The starting design was a nanobody of 112 residues, modelled against the ribonuclease VapC. It sat across a group of the target's helices and the neighboring loops, touching them with all three CDR loops and part of its framework. Every binding effect described here, like every structure, is a computed prediction rather than a measurement.

The target sequence: MRVILDTNVLLAALISPHGPPDMIYRAWRAARFELLTSAAQLDELRRVSRYPKLKTLLPAHRIGAMVNNMQRTIVLDVLPPLPEGVEANDPNDAFLLAMAMTGDADYLVTGDRRAGLLQRGHVGRTRIVTPAKFCAEAL

The starting nanobody: EVQLVESGGGLVQAGGSLRLSCVASGINLSSSLTAWYRQPPGNERDWVATIIDEVTAYADSVKGRFTVSRDNAKNTLYLQMNSLEPEDTATYYCWDNRKDIWGQGTLVTVSS

Here is the predicted structure of the unmutated complex.
Amino acid sequence: MRVILDTNVLLAALISPHGPPDMIYRAWRAARFELLTSAAQLDELRRVSRYPKLKTLLPAHRIGAMVNNMQRTIVLDVLPPLPEGVEANDPNDAFLLAMAMTGDADYLVTGDRRAGLLQRGHVGRTRIVTPAKFCAEAL
Amino acid sequence: EVQLVESGGGLVQAGGSLRLSCVASGINLSSSLTAWYRQPPGNERDWVATIIDEVTAYADSVKGRFTVSRDNAKNTLYLQMNSLEPEDTATYYCWDNRKDIWGQGTLVTVSS
Repeated sequence: MRVILDTNVLLAALISPHGPPDMIYRAWRAARFELLTSAAQLDELRRVSRYPKLKTLLPAHRIGAMVNNMQRTIVLDVLPPLPEGVEANDPNDAFLLAMAMTGDADYLVTGDRRAGLLQRGHVGRTRIVTPAKFCAEAL
Repeated sequence: EVQLVESGGGLVQAGGSLRLSCVASGINLSSSLTAWYRQPPGNERDWVATIIDEVTAYADSVKGRFTVSRDNAKNTLYLQMNSLEPEDTATYYCWDNRKDIWGQGTLVTVSS
């Protein structure tokens, strides 16, 4: 089972223990599914680790450890543009959809109520679900 | 184009309550890590509370007294402040990580 975790889900896992994002991250660390990431997602996480405003909440060493763990999973090198008929206005949404299609993901997990992603429900074979729904049906 | 506007500050007696609002335009708060900070007079800006998706976190000094929430339909971030103390006197700012922007702030004064 191949799973994409939205960057916000990964950050939420570090911020709040025992919630669905943390349970999903721990399930990945226990080899219960394959995580798909990309060079661009890893770079985004590294940028967040350098935000002085987030230092107390997200210490750089915790984000760094997460990035190091994620580098050993499936890392998508190149993300082609979205095909015709697949649109997103938010660059982060477009990026996640591109990862899902390129990696042939089973799940895209997002906790954000962004317009488009959760309402879309899926892209190709990839199901788009909340962390709570992913825990309930896939773990 | 992108703007955050705080409101709801004022003068309140110790033990009182206030609710701060931060209205966003040009950005969708539901897709961001957003936070409240405060700057006490003569001091640096300190982290207060954060919301990302359904997850919240608080500074130890406000935990149990303050609640951060978000209304996605109104694109508005809230801070409910209860059991206010004189030490809570500060200018309160909302912040958005995706655009790295601040609002202009709203002053809260807690009298003893």

Numbering runs sequentially along each chain, without an antibody scheme. In CDR1, Ser30 and Ser31 hydrogen-bonded to the target's Asp112. In CDR2, Ile52 and Val55 lay against the helix around the target's Ala12. In CDR3, Trp95 rested on the target's Tyr51, Lys53 and Leu54, while the framework's Tyr37, Trp47 and Trp102 covered the stretch from Lys53 to Leu57. The nanobody's Glu54, Arg98 and Asp100 added salt bridges.

The first round put tryptophan in place of the nanobody's Asn28, glycine in place of Asp53 and leucine in place of Ala57. Asn28 had no lasting contact, Asp53 lay against the target's Gly111, and Ala57 grazed the target's Ile15 and Leu57. Predicted binding dropped. The variant could not be placed reliably on the target, and no single mutation could be blamed.

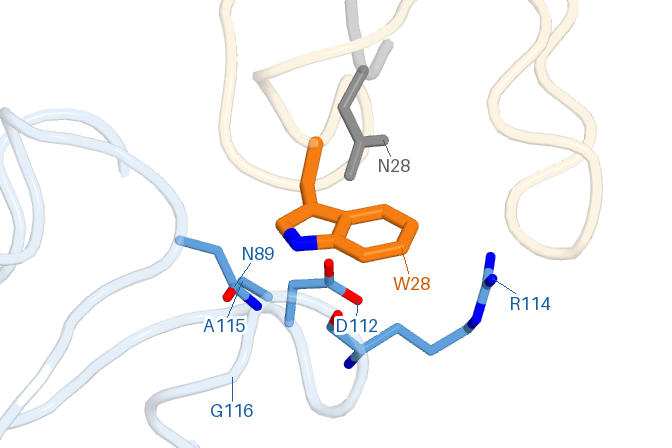
Tryptophan in place of Asn28 near the target's Asp112 and Arg114, with the old side chain gray, the new one orange and target residues blue. Each close-up shows one of several predicted models, with close polar atoms joined by dashes; the text goes by what most predictions agree on, which may be fewer bonds.

Round two tried tyrosine in place of Leu33, methionine in place of Asp53 and glutamate in place of Asn97. Besides Asp53's contact with Gly111, Leu33 had brushed the target's Ile15 and Leu54, and Asn97 its Tyr51. The short version: likely worse binding. Again no dependable pose emerged, leaving the three effects tangled together.

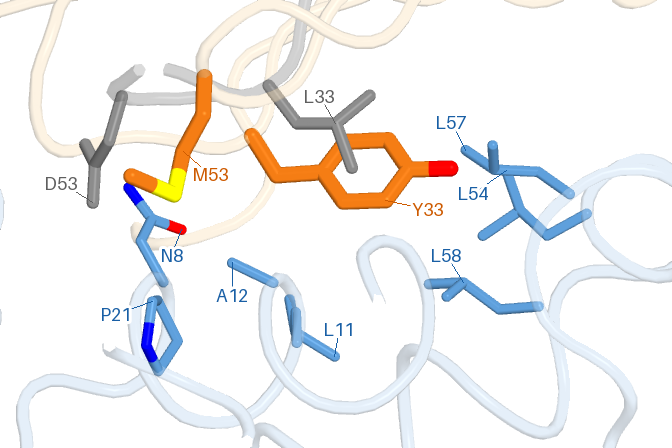
Tyrosine in place of Leu33 and methionine in place of Asp53, with the target's Asn8, Leu11, Ala12 and Leu54.

Round three put arginine in place of Ile52, the CDR2 residue lying on the target's Asn8, Leu11 and Ala12. This variant was predicted to bind more weakly than the working design, still the starting sequence. Its position on the target was uncertain. A long, charged side chain probably suited this largely nonpolar patch less well than compact isoleucine.

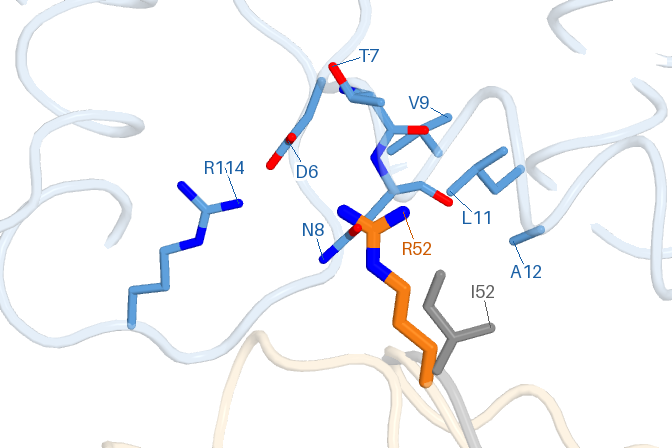
Arginine in place of Ile52, overlaid on the earlier pose beside the target's Asn8, Leu11 and Ala12.

In round four, valine in place of Glu54 altered the CDR2 residue that formed a salt bridge with the target's Arg113. Against the working design, the prediction was weaker, with no convincing pose. Valine cannot pair with arginine's positive charge, so the loss of that bridge was the likely cause.

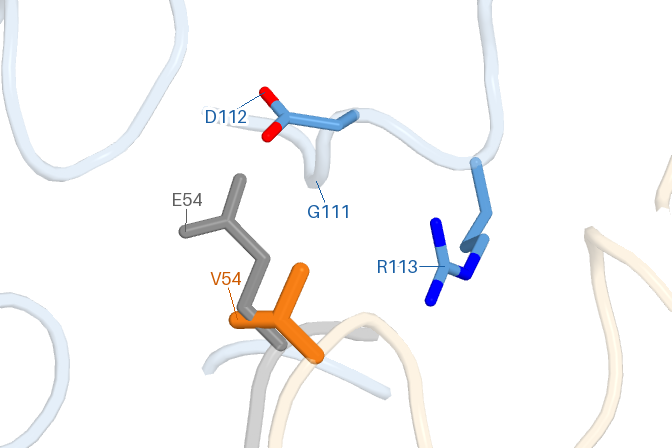
Valine in place of Glu54, with the target's Gly111, Asp112 and Arg113.

Round five combined proline in place of Leu33, threonine in place of Asp53 and leucine in place of Arg98. The first two sites faced the target's Ile15, Leu54 and Gly111 as before, and Arg98, in CDR3, paired with its Asp90. Binding fell in the model, and no clear pose was found. Proline may have disturbed the backbone, but the other mutations could equally have mattered. The starting sequence remained the working design.

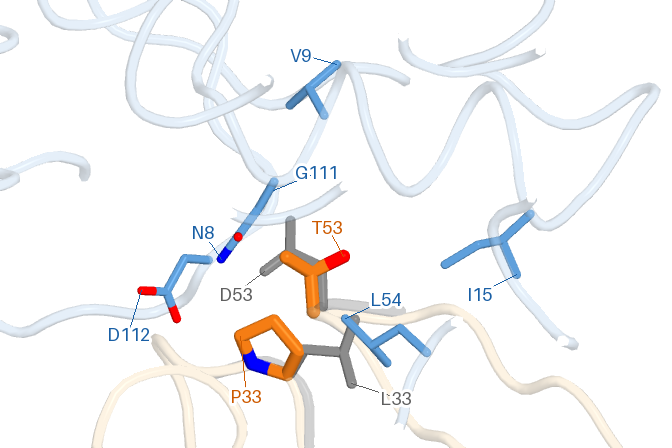
Proline in place of Leu33 and threonine in place of Asp53, overlaid on the earlier pose with the target's Asn8, Ile15, Leu54 and Gly111.

Round six tried glutamine in place of Asn97, which only skimmed the target's Tyr51. In short, binding was likely better, and this became the working design. Gln97 settled against both Val48 and Tyr51 of the target. Its extra methylene group probably let it reach a nonpolar surface that asparagine fell short of.

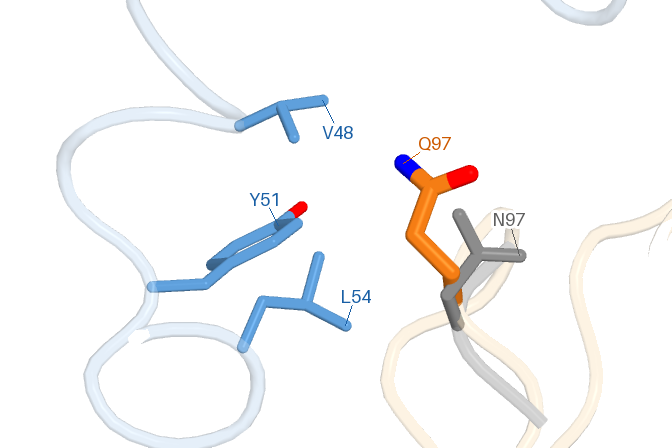
Glutamine in place of Asn97, with the target's Val48, Tyr51 and Leu54.

Round seven put tryptophan in place of Leu33, a CDR1 residue now in light contact with the target's Leu11, Ile15 and Leu54. The variant's predicted grip was far weaker than the working design's. It had no trustworthy pose, perhaps because the space among those side chains could not take a large, rigid ring.

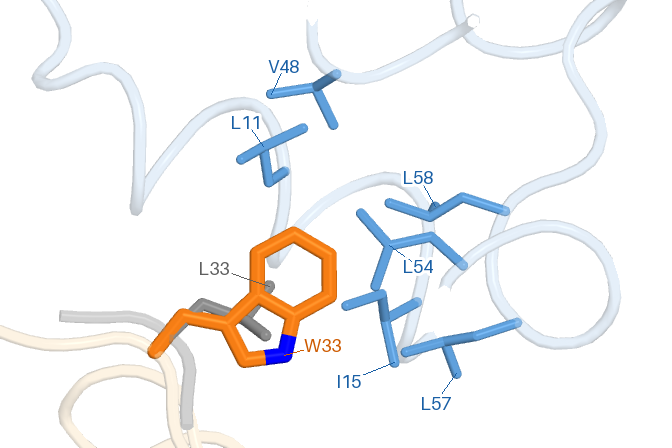
Tryptophan in place of Leu33, with the target's Leu11, Ile15, Leu54 and Leu57.

Round eight tried threonine in place of Leu33, facing the same three target residues. Compared with the working design, it was predicted to be much weaker, again without a settled pose. With both a larger residue and a smaller, more polar one faring badly, the site seemed to need leucine's size and greasiness, however light its contacts looked. Leu33 stayed.

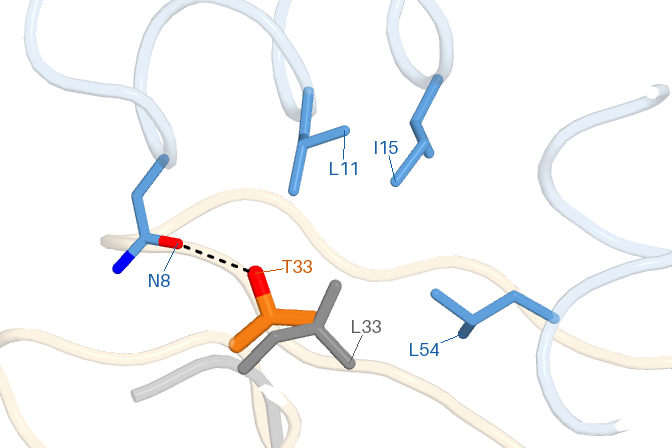
Threonine in place of Leu33, with the target's Asn8, Leu11, Ile15 and Leu54.

Round nine brought tyrosine in place of Ser30, isoleucine in place of Gln97 and tyrosine in place of Arg98. By now Ser30 had no steady partner, Gln97 lay on the target's Val48 and Tyr51, and Arg98 hydrogen-bonded to its Asn8 and touched Asn92. Modelled binding rose, and all three were carried forward.

Tyr30 leaned on the target's Asp112 and Arg114, and Ile97 kept glutamine's contacts. Tyr98 nestled against the target's Thr7, Asn8, Leu11 and Glu44, with a hydrogen bond to Asn8 and a backbone hydrogen bond to Arg47. The nanobody's Val55 lost touch with the target's Ile15 and Ser16. The broader packing in CDR3 plausibly helped, though this round could not divide the credit.

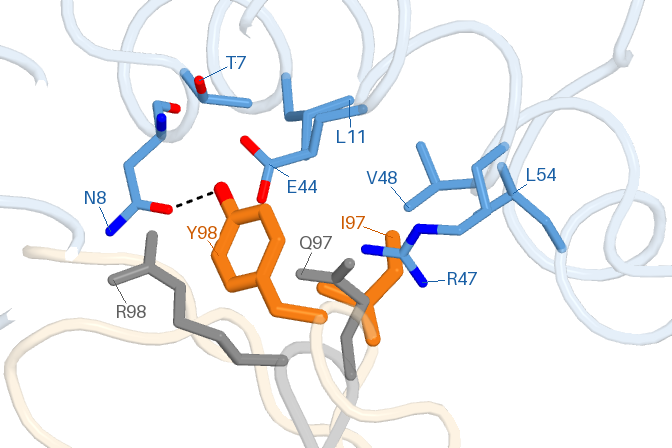
Tyrosine in place of Arg98 and isoleucine in place of Gln97, with the target's Thr7, Asn8, Leu11, Glu44 and Val48.

Round ten tried asparagine in place of Asp100, which rested on the target's Tyr51 and formed a salt bridge with its Lys53. The upshot was likely better binding, so Asn100 joined the working design. It kept the Tyr51 contact and gave up the bridge, so the contacts did not explain the gain. Perhaps a neutral side chain was easier to shield from water here.

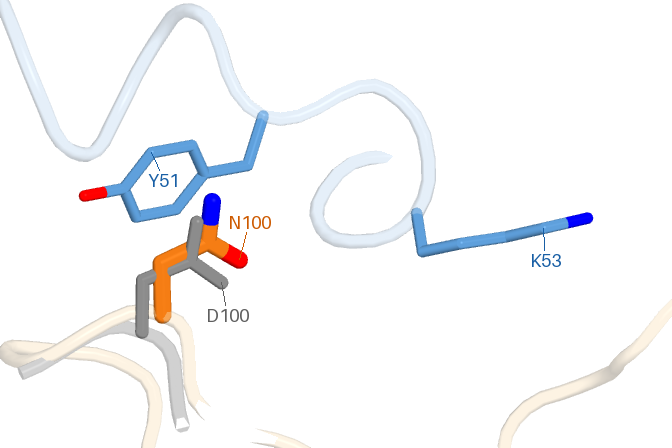
Asparagine in place of Asp100, with the target's Tyr51 and Lys53.

Round eleven put serine in place of Tyr30, aspartate in place of Glu54 and asparagine in place of Ile97. Tyr30 now only grazed the target's Asp112, Glu54 lay along Arg113 and paired with it, and Ile97 sat on Tyr51 and Leu54. This variant was computed to bind far more weakly than the working design, and could not be placed with confidence. A shorter acid may have struggled to reach Arg113, and asparagine offered less nonpolar surface, but neither effect was isolated.

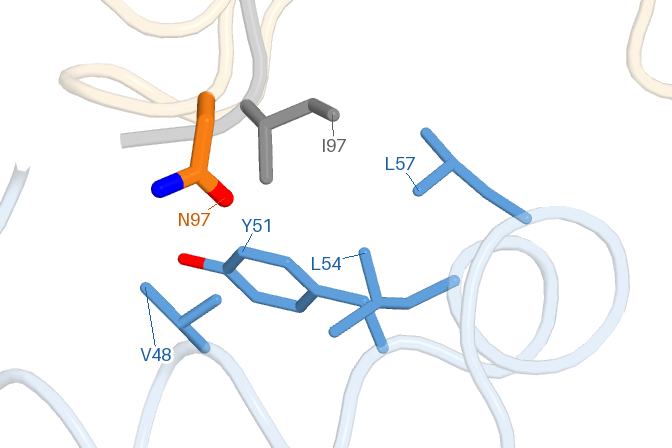
Asparagine in place of Ile97, overlaid on the earlier pose with the target's Val48, Tyr51, Leu54 and Leu57.

Round twelve tried serine in place of Tyr30, arginine in place of Tyr98 and aspartate in place of Asn100. Tyr30 brushed the target's Asp112 and Asn100 touched Tyr51, while Tyr98 lay among Thr7, Asn8, Leu11 and Val48, with its bonds to Asn8 and Arg47. Beside the working design, the prediction was weaker.

Ser30 hydrogen-bonded to the target's Asp112, and Asp100 touched Tyr51 without bridging to Lys53. Arg98 kept tyrosine's hydrogen bonds and paired with the target's Glu44, but did not pack against Asn8 or Val48. The nanobody's Asp53 also lost its hold on Asn8. The new polar contacts apparently did not repay these losses.

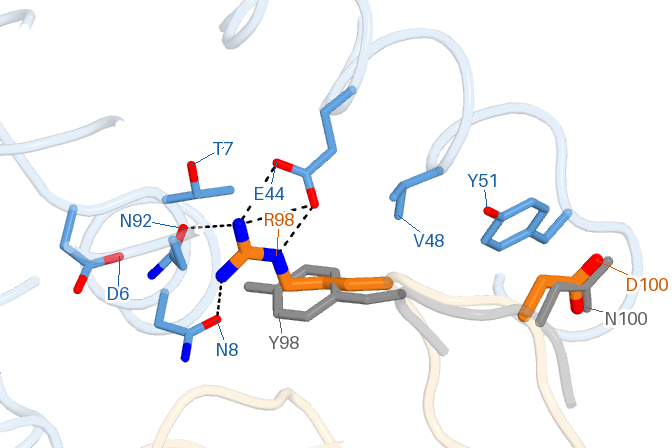
Arginine in place of Tyr98 and aspartate in place of Asn100, with the target's Thr7, Asn8, Glu44, Val48 and Tyr51.

Round thirteen combined glycine in place of Tyr30, arginine in place of Ser31 and phenylalanine in place of Val55. Tyr30 skimmed the target's Asp112, Ser31 made a backbone hydrogen bond to Asn8, and Val55 sat on Ala12. Binding declined, according to the model. Arg31 formed salt bridges with the target's Asp90, Asp93 and Asp112, Phe55 reached Pro21 as well as Ala12, and Gly30 still just touched Asp112. These added contacts did not account for the result, although position 31 had lost its bond to Asn8, and glycine may have loosened the loop.

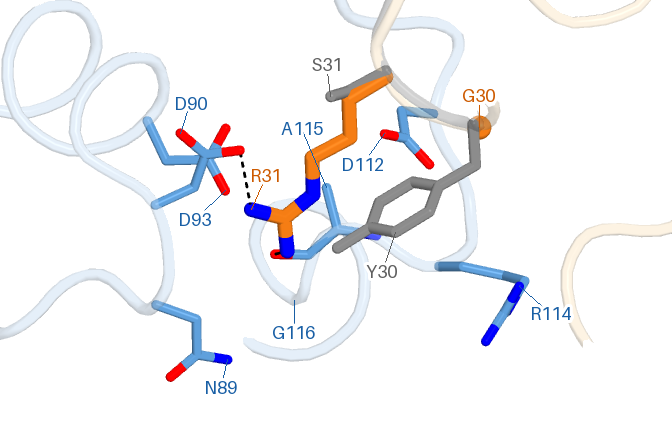
Arginine in place of Ser31 and glycine in place of Tyr30, with the target's Asp90, Asp93, Asp112 and Arg114.

Round fourteen put alanine in place of Tyr98, whose contacts spanned the target's Thr7, Asn8, Leu11, Arg47 and Val48. The verdict was likely much worse binding, with no reliable pose. A methyl group presumably left empty a space that tyrosine had filled, and that arginine had at least partly occupied.

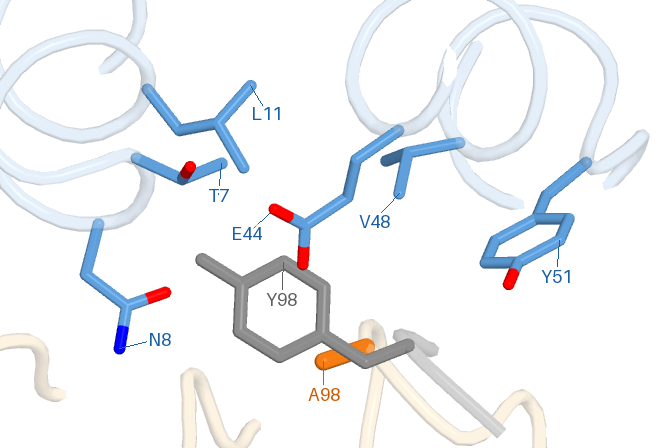
Alanine in place of Tyr98, with the target's Thr7, Asn8, Leu11, Glu44 and Val48.

Round fifteen tried valine in place of Asn100, which lay against the target's Tyr51. The variant was predicted to hold the target far less well than the working design, and its pose was uncertain. Since both aspartate and asparagine had been accommodated, the position may need a small polar side chain, possibly to support the shape of CDR3.

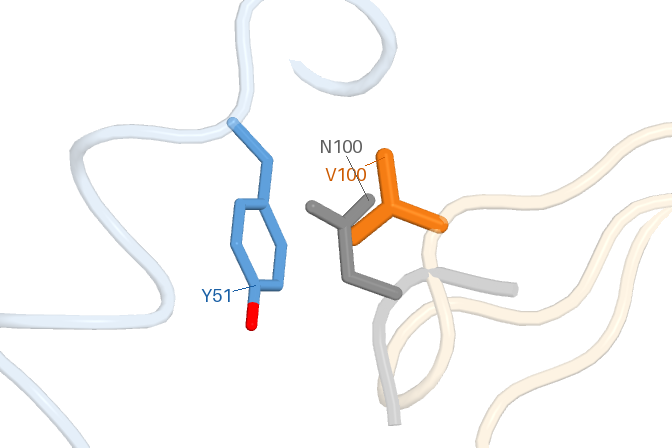
Valine in place of Asn100, with the target's Tyr51.

The best design overall came from round ten and carried Tyr30, Ile97, Tyr98 and Asn100. It was predicted to bind far better than the start, with a confidently modelled interface.

Its sequence: EVQLVESGGGLVQAGGSLRLSCVASGINLYSSLTAWYRQPPGNERDWVATIIDEVTAYADSVKGRFTVSRDNAKNTLYLQMNSLEPEDTATYYCWDIYKNIWGQGTLVTVSS

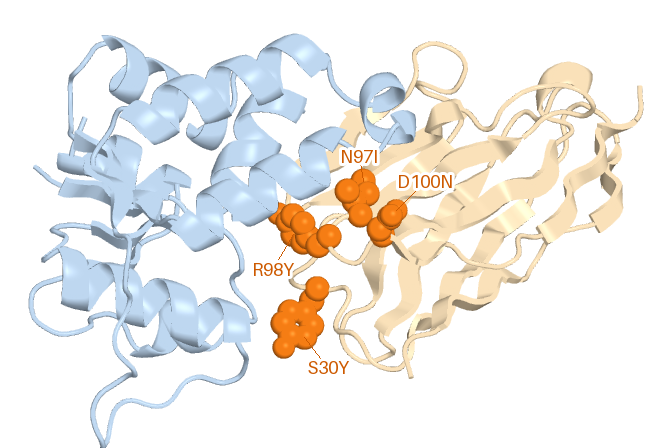
The final complex, with the target pale blue, the nanobody pale orange and side chains that differ from the start as orange spheres.

Against VapC, the predictions favor a close fit over the helical surface, led by CDR3. They favor tyrosine at nanobody position 98, against the target's Thr7, Asn8, Leu11 and Val48. Position 97 suits a side chain with more nonpolar reach than asparagine, such as glutamine or isoleucine, and position 100 suits neutral, polar asparagine beside the target's Tyr51. The nanobody's Leu33 and Ile52 look best kept as medium-sized hydrophobes, and its Glu54 as an acid facing the target's Arg113.

The nanobody's Ser31 and Asp53 also bonded to the target's Asn8 in the best design, and its Tyr37, Trp47, Trp95 and Trp102 covered the patch from Tyr51 to Leu57, but none was tested alone. Nor was the benefit of Tyr30 isolated. The predictions argue against tryptophan or threonine at 33, arginine at 52, valine at 54 or 100, and alanine at 98. They also caution against judging a design by its salt bridges, since variants that gained them were predicted to bind worse, and one that gave up a bridge was predicted to bind better.